# Side-chain changes in a minibinder against a general stress protein domain

The starting design was a 72-residue minibinder that laid two helices against its target, an FMN-binding split barrel domain from a Eubacteriales general stress protein.

Target sequence: MLKPEEIIAARILMNTNEVFLSSVGAGGGPRSSIITKLRSEGHNVIYFGAPINSQKVQNIRQNQNASICYYSGSDSITLLGRVEFVTDNTLRKQLWHEWCKKTNAIALNEYDFCPMKFTTTEATFWIRNKLSTFTYE

Starting binder sequence: SEERRRAALRRLEIADEFEEDRQAGLREWQERRRRGEIGDGDEAAQEELRRIDQSLRNIARFRREALEALRQ

The two are predicted to dock like this:
């Protein structure tokens, strides 16, 4: 059974178009950037994409650990997790379509696009002025 | 509206990110050519170059559209 904070975090994400991704760069330092959310499953799974040779993609290739942060008003959510590249052809096509729809970037080349899946392992919420932390598999 | 302006600014950021990526690919292609790793009959390499060029033109159009939206 989901806690109220988890339900709120999922609803905020459902209504959010852009989130902040942090990846582990060369030397172990973080690199943060804005990404477009393509699809989400609660607050536990987030699909996004980036240019295939971008720094964030290179960082993920070397270290799958990442974090995602998003907010609404005074509520904030920090997710720690891991990123995998999407290899299923059907899902890749669906994510490309969603990218084109959300960014109005239909002219961009699908070969330049790298779809990825973030899976949450730990969540920290500041929701309704309450700090809570949840750990997942 | 402010939401439309924010969306247009985000598209400019996207254009910048994809352009940086494609320009890096072009520089790498040119370097391979300079080093002799791409011959005149290398059909795969020539197709790669054409794809990069097309992507850059498409990015330029996408950027112009975003800039026009900001002016409205």
């Amino acid at each position: 059974m989901l806690k109220p904070e988890e339900i709120i975090a999922a609803r905020i994400l459902m209504n959010t178009n852009e989130v902040f991704l942090s990846s582990v760069g060369a030397g172990g330092g973080p690199r943060s950037s804005i990404i477009t959310k393509l699809r989400s499953e609660g607050h536990n799974v987030i699909y996004f994409g980036a240019p295939i040779n971008s720094q964030k993609v290179q960082n993920i290739r070397q270290n799958q650990n990442a974090s995602i942060c998003y907010y609404s008003g005074s509520d904030s959510i920090t997710l720690l997790g891991r990123v995998e590249f999407v290899t299923d052809n059907t899902l890749r096509k669906q994510l490309w379509h969603e990218w084109c729809k959300k960014t109005n970037a239909i002219a961009l080349n699908e070969y330049d696009f790298c779809p990825m899946k973030f899976t949450t392992t730990e969540a920290t919420f500041w929701i309704r002025n309450k700090l809570s932390t949840f750990t997942y598999e | 509206s402010e939401e439309r302006r924010r969306a247009a600014l985000r598209r400019l950021e996207i254009a910048d990110e994809f352009e940086e990526d494609r320009q890096a690919g072009l520089r790498e292609w040119q370097e391979r050519r300079r080093r002799g790793e791409i011959g005149d009959g290398d059909e795969a390499a020539q197709e790669e170059l054409r794809r990069i060029d097309q992507s850059l033109r498409n990015i330029a159009r996408f950027r112009r559209e975003a800039l026009e939206a900001l002016r409205q």

Binder helix 1 ran past target Ile34 and Thr36, the stretch from Pro51 to Lys56, and Trp99 and Thr103. Helix 2 lay along the target segment from Ala105 to Asp112. All structures and outcomes here were computed, not measured. Every change is to the binder, and each trial was built on and compared with the current lead, initially the starting design.

## Trial 1: Ile14 to Thr, Phe18 to Val

The short version for Ile14 to Thr with Phe18 to Val: likely much worse binding. On helix 1, Ile14 had rested against target Trp99 and Thr103, and Phe18 against target Pro51, Trp99, Leu108 and Asp112. The variant could not be placed reliably, perhaps because smaller side chains left this largely hydrophobic patch underfilled.

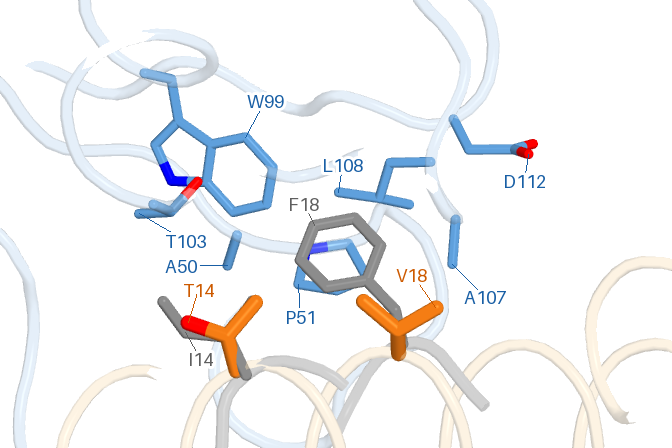
Ile14 to Thr and Phe18 to Val near target Pro51, Trp99 and Leu108, with old side chains gray, new ones orange and target residues blue. Dashes in these pictures mark polar contacts in a single prediction; the description keeps to bonds found in a majority of the models.

## Trial 2: Ile14 to Glu, Phe62 to Ala

Engineered into the current lead, Ile14 to Glu and Phe62 to Ala were predicted to loosen binding sharply. No dependable pose emerged. A carboxylate is a poor partner for target Trp99, and alanine removed the helix 2 ring that had touched target Ala105, so either could have hurt.

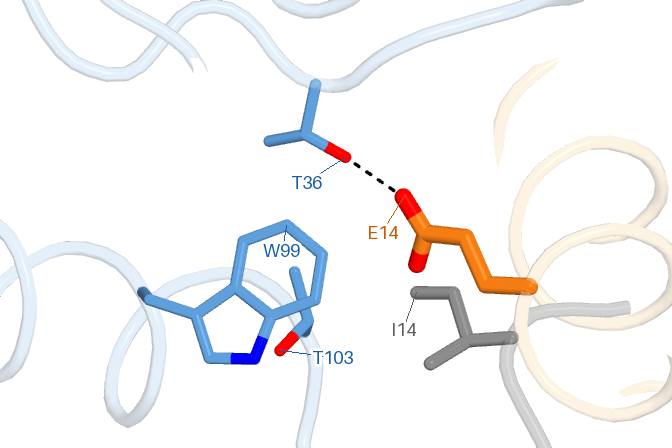
Ile14 to Glu beside target Thr36, Trp99 and Thr103.

## Trial 3: Arg11 to Lys, Glu17 to Gln

Once Arg11 became Lys and Glu17 became Gln, the binder was expected to grip far more loosely. Its placement was uncertain. On helix 1, Arg11 had only grazed target Thr103 and Asn104, whereas Glu17 had leaned on target Pro51 and formed a salt bridge with target Lys56. Glutamine keeps the shape without the charge, making that bridge a plausible suspect.

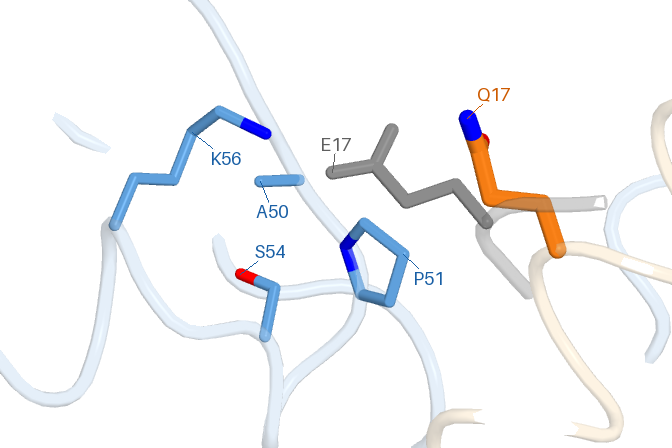
Glu17 to Gln beside target Pro51 and Lys56.

## Trial 4: Arg11 to Gln, Arg51 to Met

After Arg11 to Gln and Arg51 to Met, the binder was predicted to bind tighter. Gln11 turned a glancing contact into a hydrogen bond with the backbone of target Thr103. On helix 2, Met51 lay against target Tyr111 as arginine had. The new bond may explain the gain, though neither change was tested alone. This became the current lead.

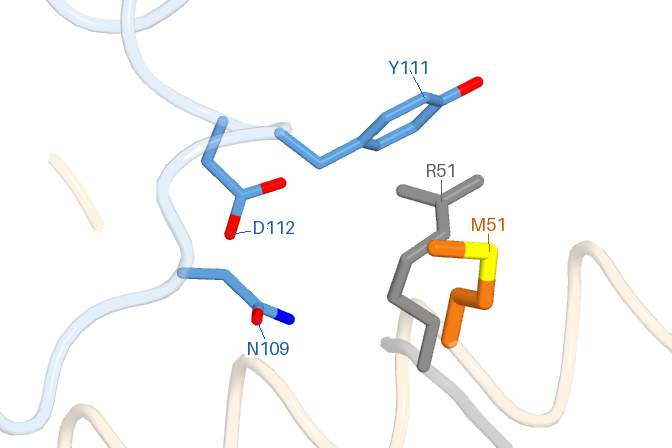
Arg51 to Met beside target Asn109, Tyr111 and Asp112.

## Trial 5: Glu17 to Val, Asn58 to Ala

With Glu17 to Val and Asn58 to Ala in place, predicted binding fell steeply. The binder had no trustworthy position. Valine cannot pair with target Lys56, and alanine lacks the amide with which Asn58, on helix 2, had hydrogen-bonded to the backbone of target Ala107.

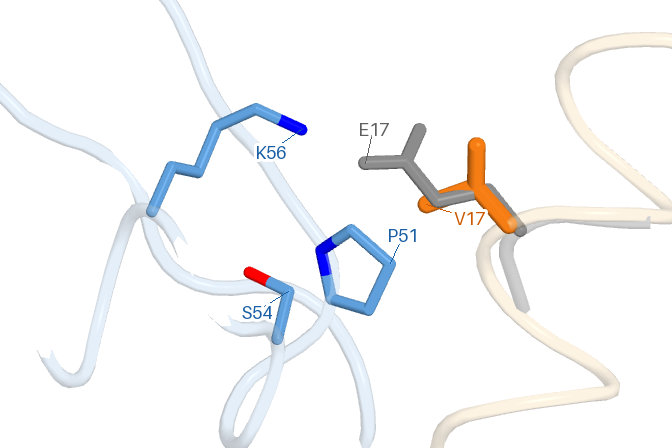
Glu17 to Val near target Pro51 and Lys56, with the variant laid onto the earlier pose.

## Trial 6: Asp21 to Glu, Gln54 to Gly

The affinity forecast for Asp21 to Glu with Gln54 to Gly was a large decline. The pose was unresolved. Asp21, on helix 1, had fitted against target Pro51 and Asn53, hydrogen-bonding to the backbone of target Asn53 and Ser54. Glutamate may be too long there. Gln54 had only brushed target Asn109, but glycine could have destabilized helix 2.

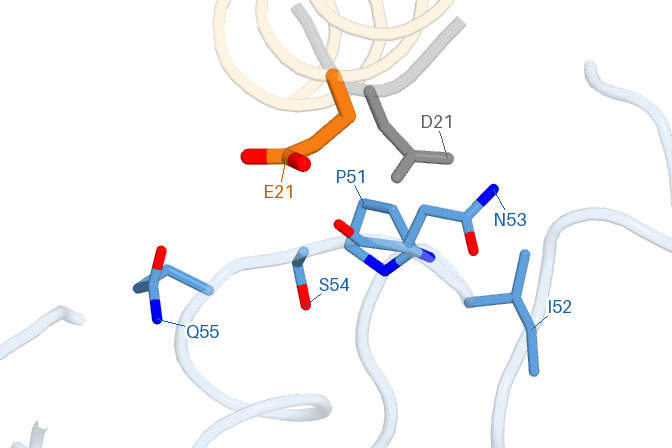
Asp21 to Glu beside target Pro51, Asn53 and Ser54.

## Trial 7: Glu13 to Ala, Arg22 to Tyr

In short, Glu13 to Ala with Arg22 to Tyr likely bound much worse. No convincing arrangement was found. Both sit on helix 1, where Glu13 had made no consistent target contact and Arg22 had formed a salt bridge with target Asp112. A rigid ring may fit poorly there, but the cause remained unclear.

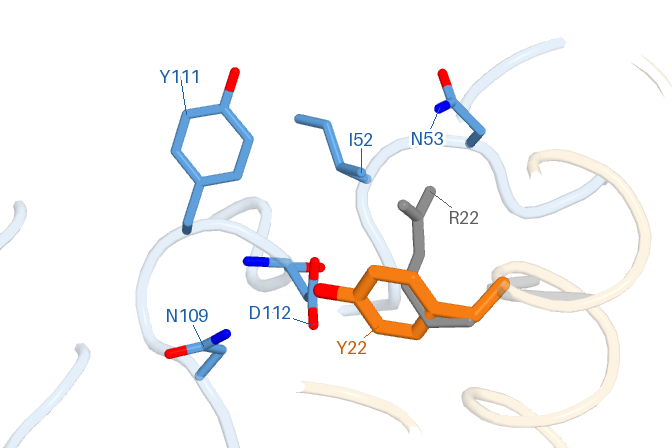
Arg22 to Tyr near target Tyr111 and Asp112, with the variant laid onto the earlier pose.

## Trial 8: Glu17 to Ala, Phe18 to Val

Introducing Glu17 to Ala and Phe18 to Val loosened modelled binding greatly. The variant could not be positioned with confidence. It lacked both the charge facing target Lys56 and the ring which, in the current lead, also reached target Phe113.

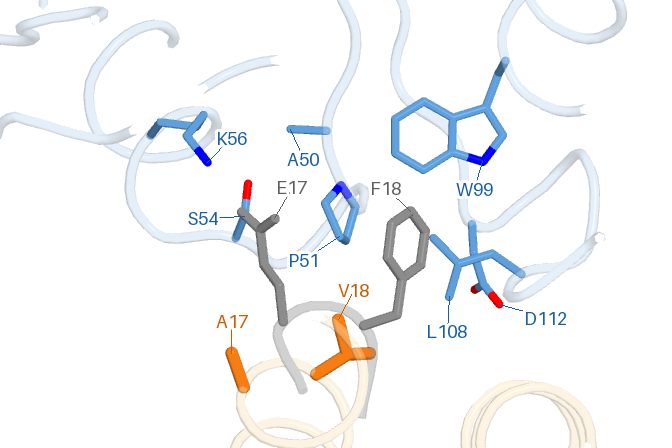
Glu17 to Ala and Phe18 to Val among target Pro51, Lys56, Trp99 and Leu108.

## Trial 9: Asp21 to Ser, Arg22 to Ser

Once Asp21 and Arg22 both became Ser, the binder was expected to grip far more tightly. Ser21 stayed against target Pro51 and Asn53. It lost the hydrogen bond to target Ser54, but kept one to the Asn53 backbone and added another to that residue through its own backbone. Ser22 gave up the salt bridge and only skimmed target Asp112, while binder Ser55 gained a hydrogen bond to target Tyr111.

Smaller side chains may have let the helices settle more snugly, though the credit cannot be divided. Both serines joined Gln11 and Met51 in the current lead.

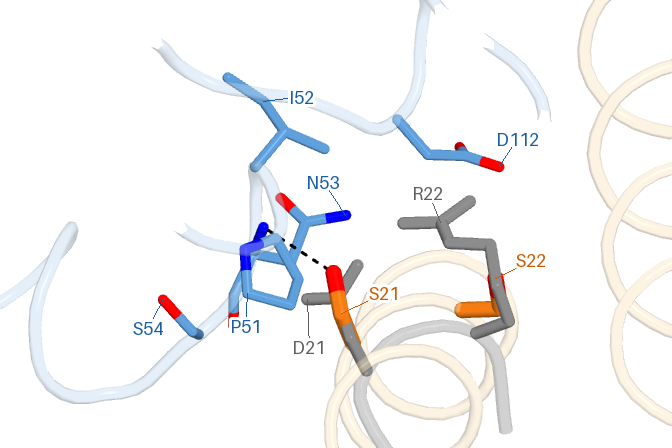
Asp21 to Ser and Arg22 to Ser near target Pro51, Asn53 and Asp112.

## Trial 10: Glu17 to Ala, Phe18 to Leu

After Glu17 to Ala and Phe18 to Leu, the binder likely bound far more loosely. It had no reliable pose. Leucine is hydrophobic but lacks the broad face phenylalanine offered target Trp99 and its neighbors. Losing the salt bridge to target Lys56 could equally have been responsible.

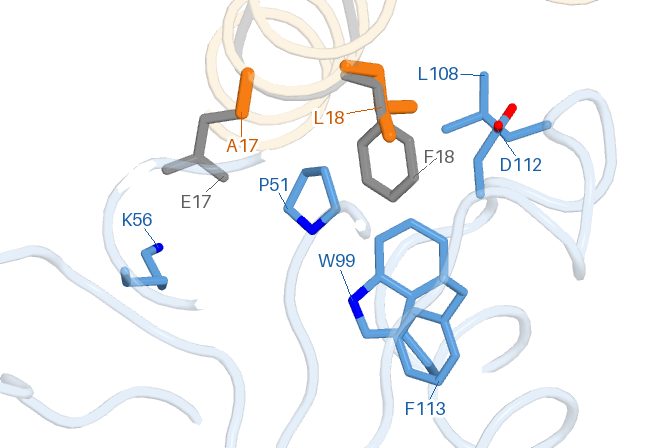
Glu17 to Ala and Phe18 to Leu near target Lys56, Trp99 and Phe113, with the variant laid onto the earlier pose.

## Trial 11: Ala24 to Gln, Met51 to Arg

With Ala24 to Gln and Met51 to Arg in place, predicted binding stayed about level. Gln24, on helix 1, made fuller contact with target Asn53 than alanine had. Arg51 matched methionine, lying against target Tyr111 and hydrogen-bonding to it through the binder backbone. Either long, flexible side chain seemed adequate. Neither change was kept.

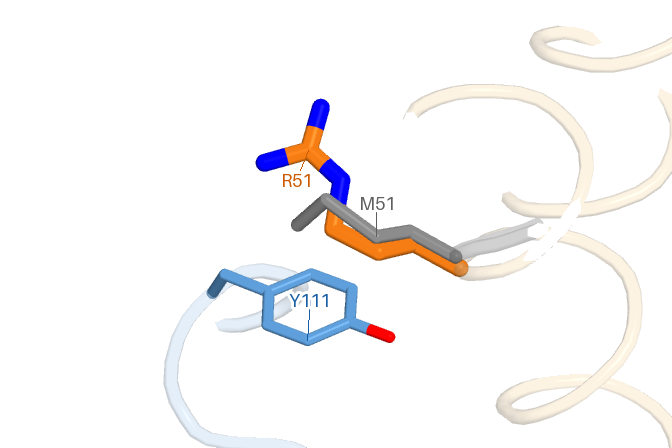
Met51 to Arg beside target Tyr111.

## Trial 12: Arg10 to Lys, Glu17 to Phe

The affinity forecast for Arg10 to Lys with Glu17 to Phe was a decline. On helix 1, Lys10 traded arginine's hydrogen bond to target Thr36 for a salt bridge with target Glu18. Phe17 lost the bridge to target Lys56 and hardly reached target Pro51. Binder Met51 and Ser55 also lost their hydrogen bonds to target Tyr111. The new charge pair apparently could not compensate.

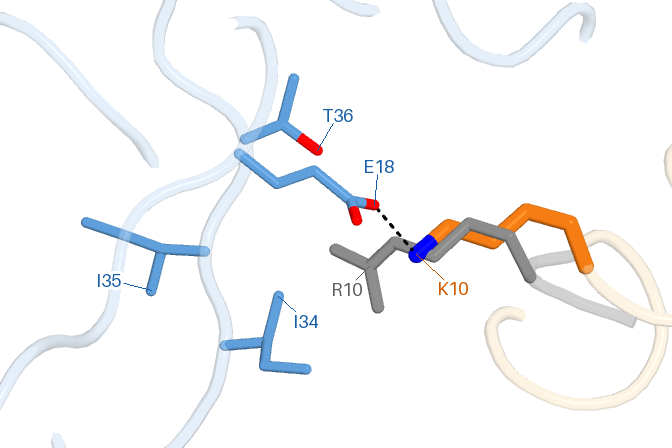
Arg10 to Lys beside target Glu18, Ile34 and Thr36.

## Trial 13: Arg10 to Tyr, Met51 to Pro

The short version for Arg10 to Tyr with Met51 to Pro: likely worse binding. Tyr10 preserved a hydrogen bond to target Thr36 and added contact with target Glu18 and Ile34. The binder's new proline, however, left target Tyr111 and only grazed target Asn109. Binder Ser55 lost its bond to that tyrosine, and Phe18 lost touch with target Phe113. Proline disrupts helices, making it the likelier culprit.

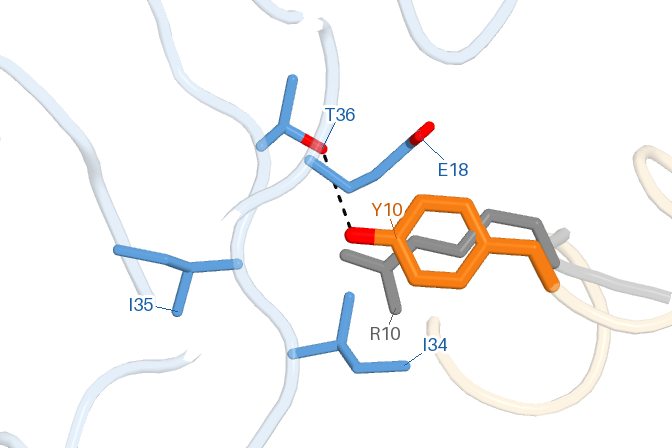
Arg10 to Tyr beside target Glu18, Ile34 and Thr36.

## Trial 14: Gln11 to Leu, Phe18 to Tyr

Built into the current lead, Gln11 to Leu and Phe18 to Tyr were predicted to loosen binding. Leu11 touched target Thr103 but could not replace glutamine's hydrogen bond. Tyr18 kept the ring's contacts except with target Phe113, and binder Met51 and Ser55 lost their bonds to target Tyr111. The added hydroxyl may suit this hydrophobic site poorly.

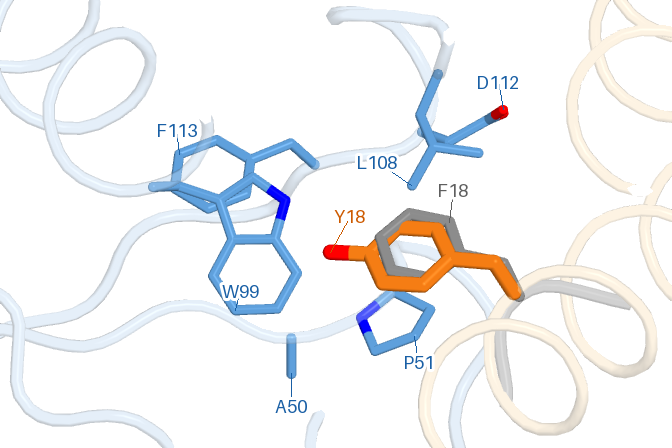
Phe18 to Tyr among target Pro51, Trp99, Leu108 and Phe113.

## Trial 15: Ile14 to Val, Arg61 to His

Once Ile14 became Val and Arg61 became His, the binder was expected to grip more loosely. Val14, a carbon shorter, still met target Trp99 but no longer target Thr103. On helix 2, His61 lost arginine's faint contact with target Ala107. Reduced packing at position 14 seems the likelier cause.

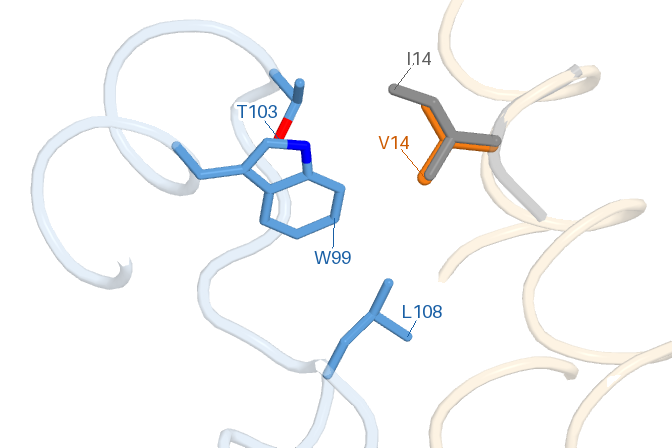
Ile14 to Val beside target Trp99, Thr103 and Leu108.

## Trial 16: Glu17 to Leu, Ser21 to Phe

After Glu17 to Leu and Ser21 to Phe, the binder likely bound far more loosely. It adopted a different pose, with Leu17 against target Thr87, and Phe21 against target Thr87, Asn89 and Arg92. Hydrophobic replacements probably could not satisfy target Lys56 and the polar Asn53 loop.

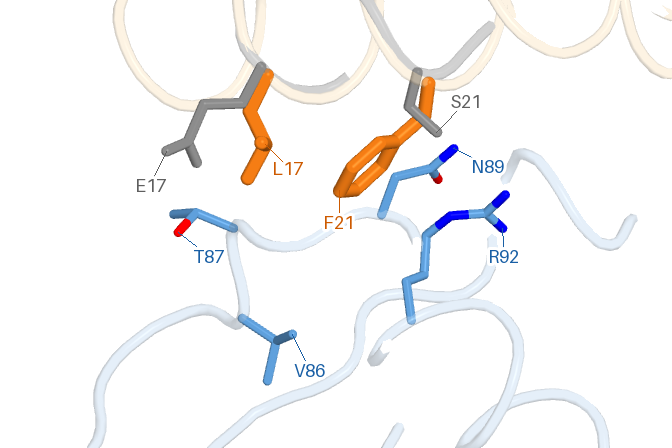
Glu17 to Leu and Ser21 to Phe near target Thr87, Asn89 and Arg92, with the old binder laid onto the new pose.

## Trial 17: Gly25 to Val, Asn58 to Phe

With Gly25 to Val and Asn58 to Phe in place, predicted binding fell sharply. Val25, on helix 1, pressed against target Asn53, which glycine had scarcely touched. Phe58 rested on target Asn109, sacrificing hydrogen bonds to it and to the target Ala107 backbone. Binder Gln11 lost its bond to target Thr103, Ser21 its backbone bond to target Asn53, and Phe18 its contact with target Phe113. Added bulk may have nudged the binder out of place.

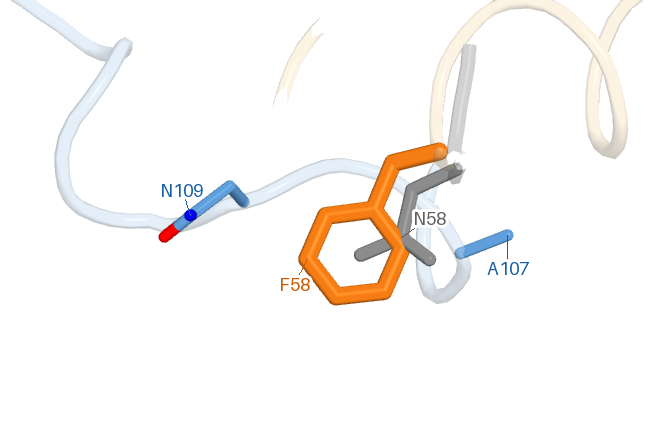
Asn58 to Phe beside target Ala107 and Asn109.

## What this target wants from a binder

The best design came from trial 9 and carried Arg11 to Gln, Asp21 to Ser, Arg22 to Ser and Arg51 to Met. It had a confidently modelled interface and was predicted to bind far better than the start.

Final binder sequence: SEERRRAALRQLEIADEFEESSQAGLREWQERRRRGEIGDGDEAAQEELRMIDQSLRNIARFRREALEALRQ

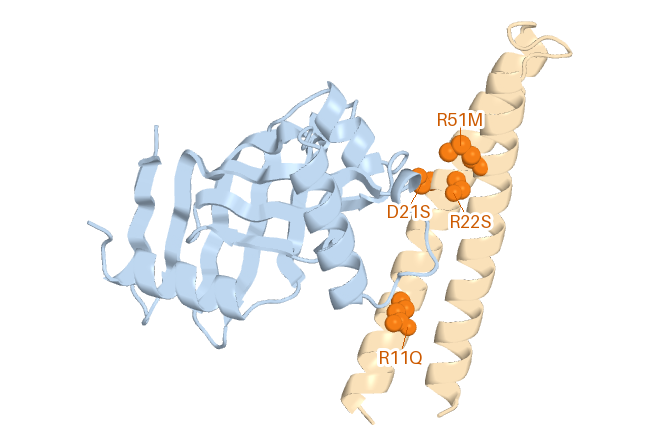
The final complex, with the target pale blue, the binder pale orange and side chains that differ from the start as orange spheres.

Because changes came in pairs, individual preferences are inferences. The predictions favor a hydrophobic center, with binder Ile14 against target Trp99 and Thr103, and Phe18 among target Pro51, Trp99, Leu108 and Phe113. Binder Ile59 and Phe62 also covered target Leu108.

Around that center, they favor well-placed polar groups: binder Glu17 for target Lys56, Arg10 for target Thr36, Gln11 for the target Thr103 backbone, and Ser55 and Asn58 for the target stretch from Ala107 to Asp112. Small serines suited binder positions 21 and 22, where the salt bridge to target Asp112 was dispensable. Position 51 accepted Met or Arg against target Tyr111.

The predictions argue against shrinking Ile14 or Phe18, adding polarity to either, removing the charge of Glu17, putting proline at binder position 51, or placing bulky rings at 21, 22 or 58.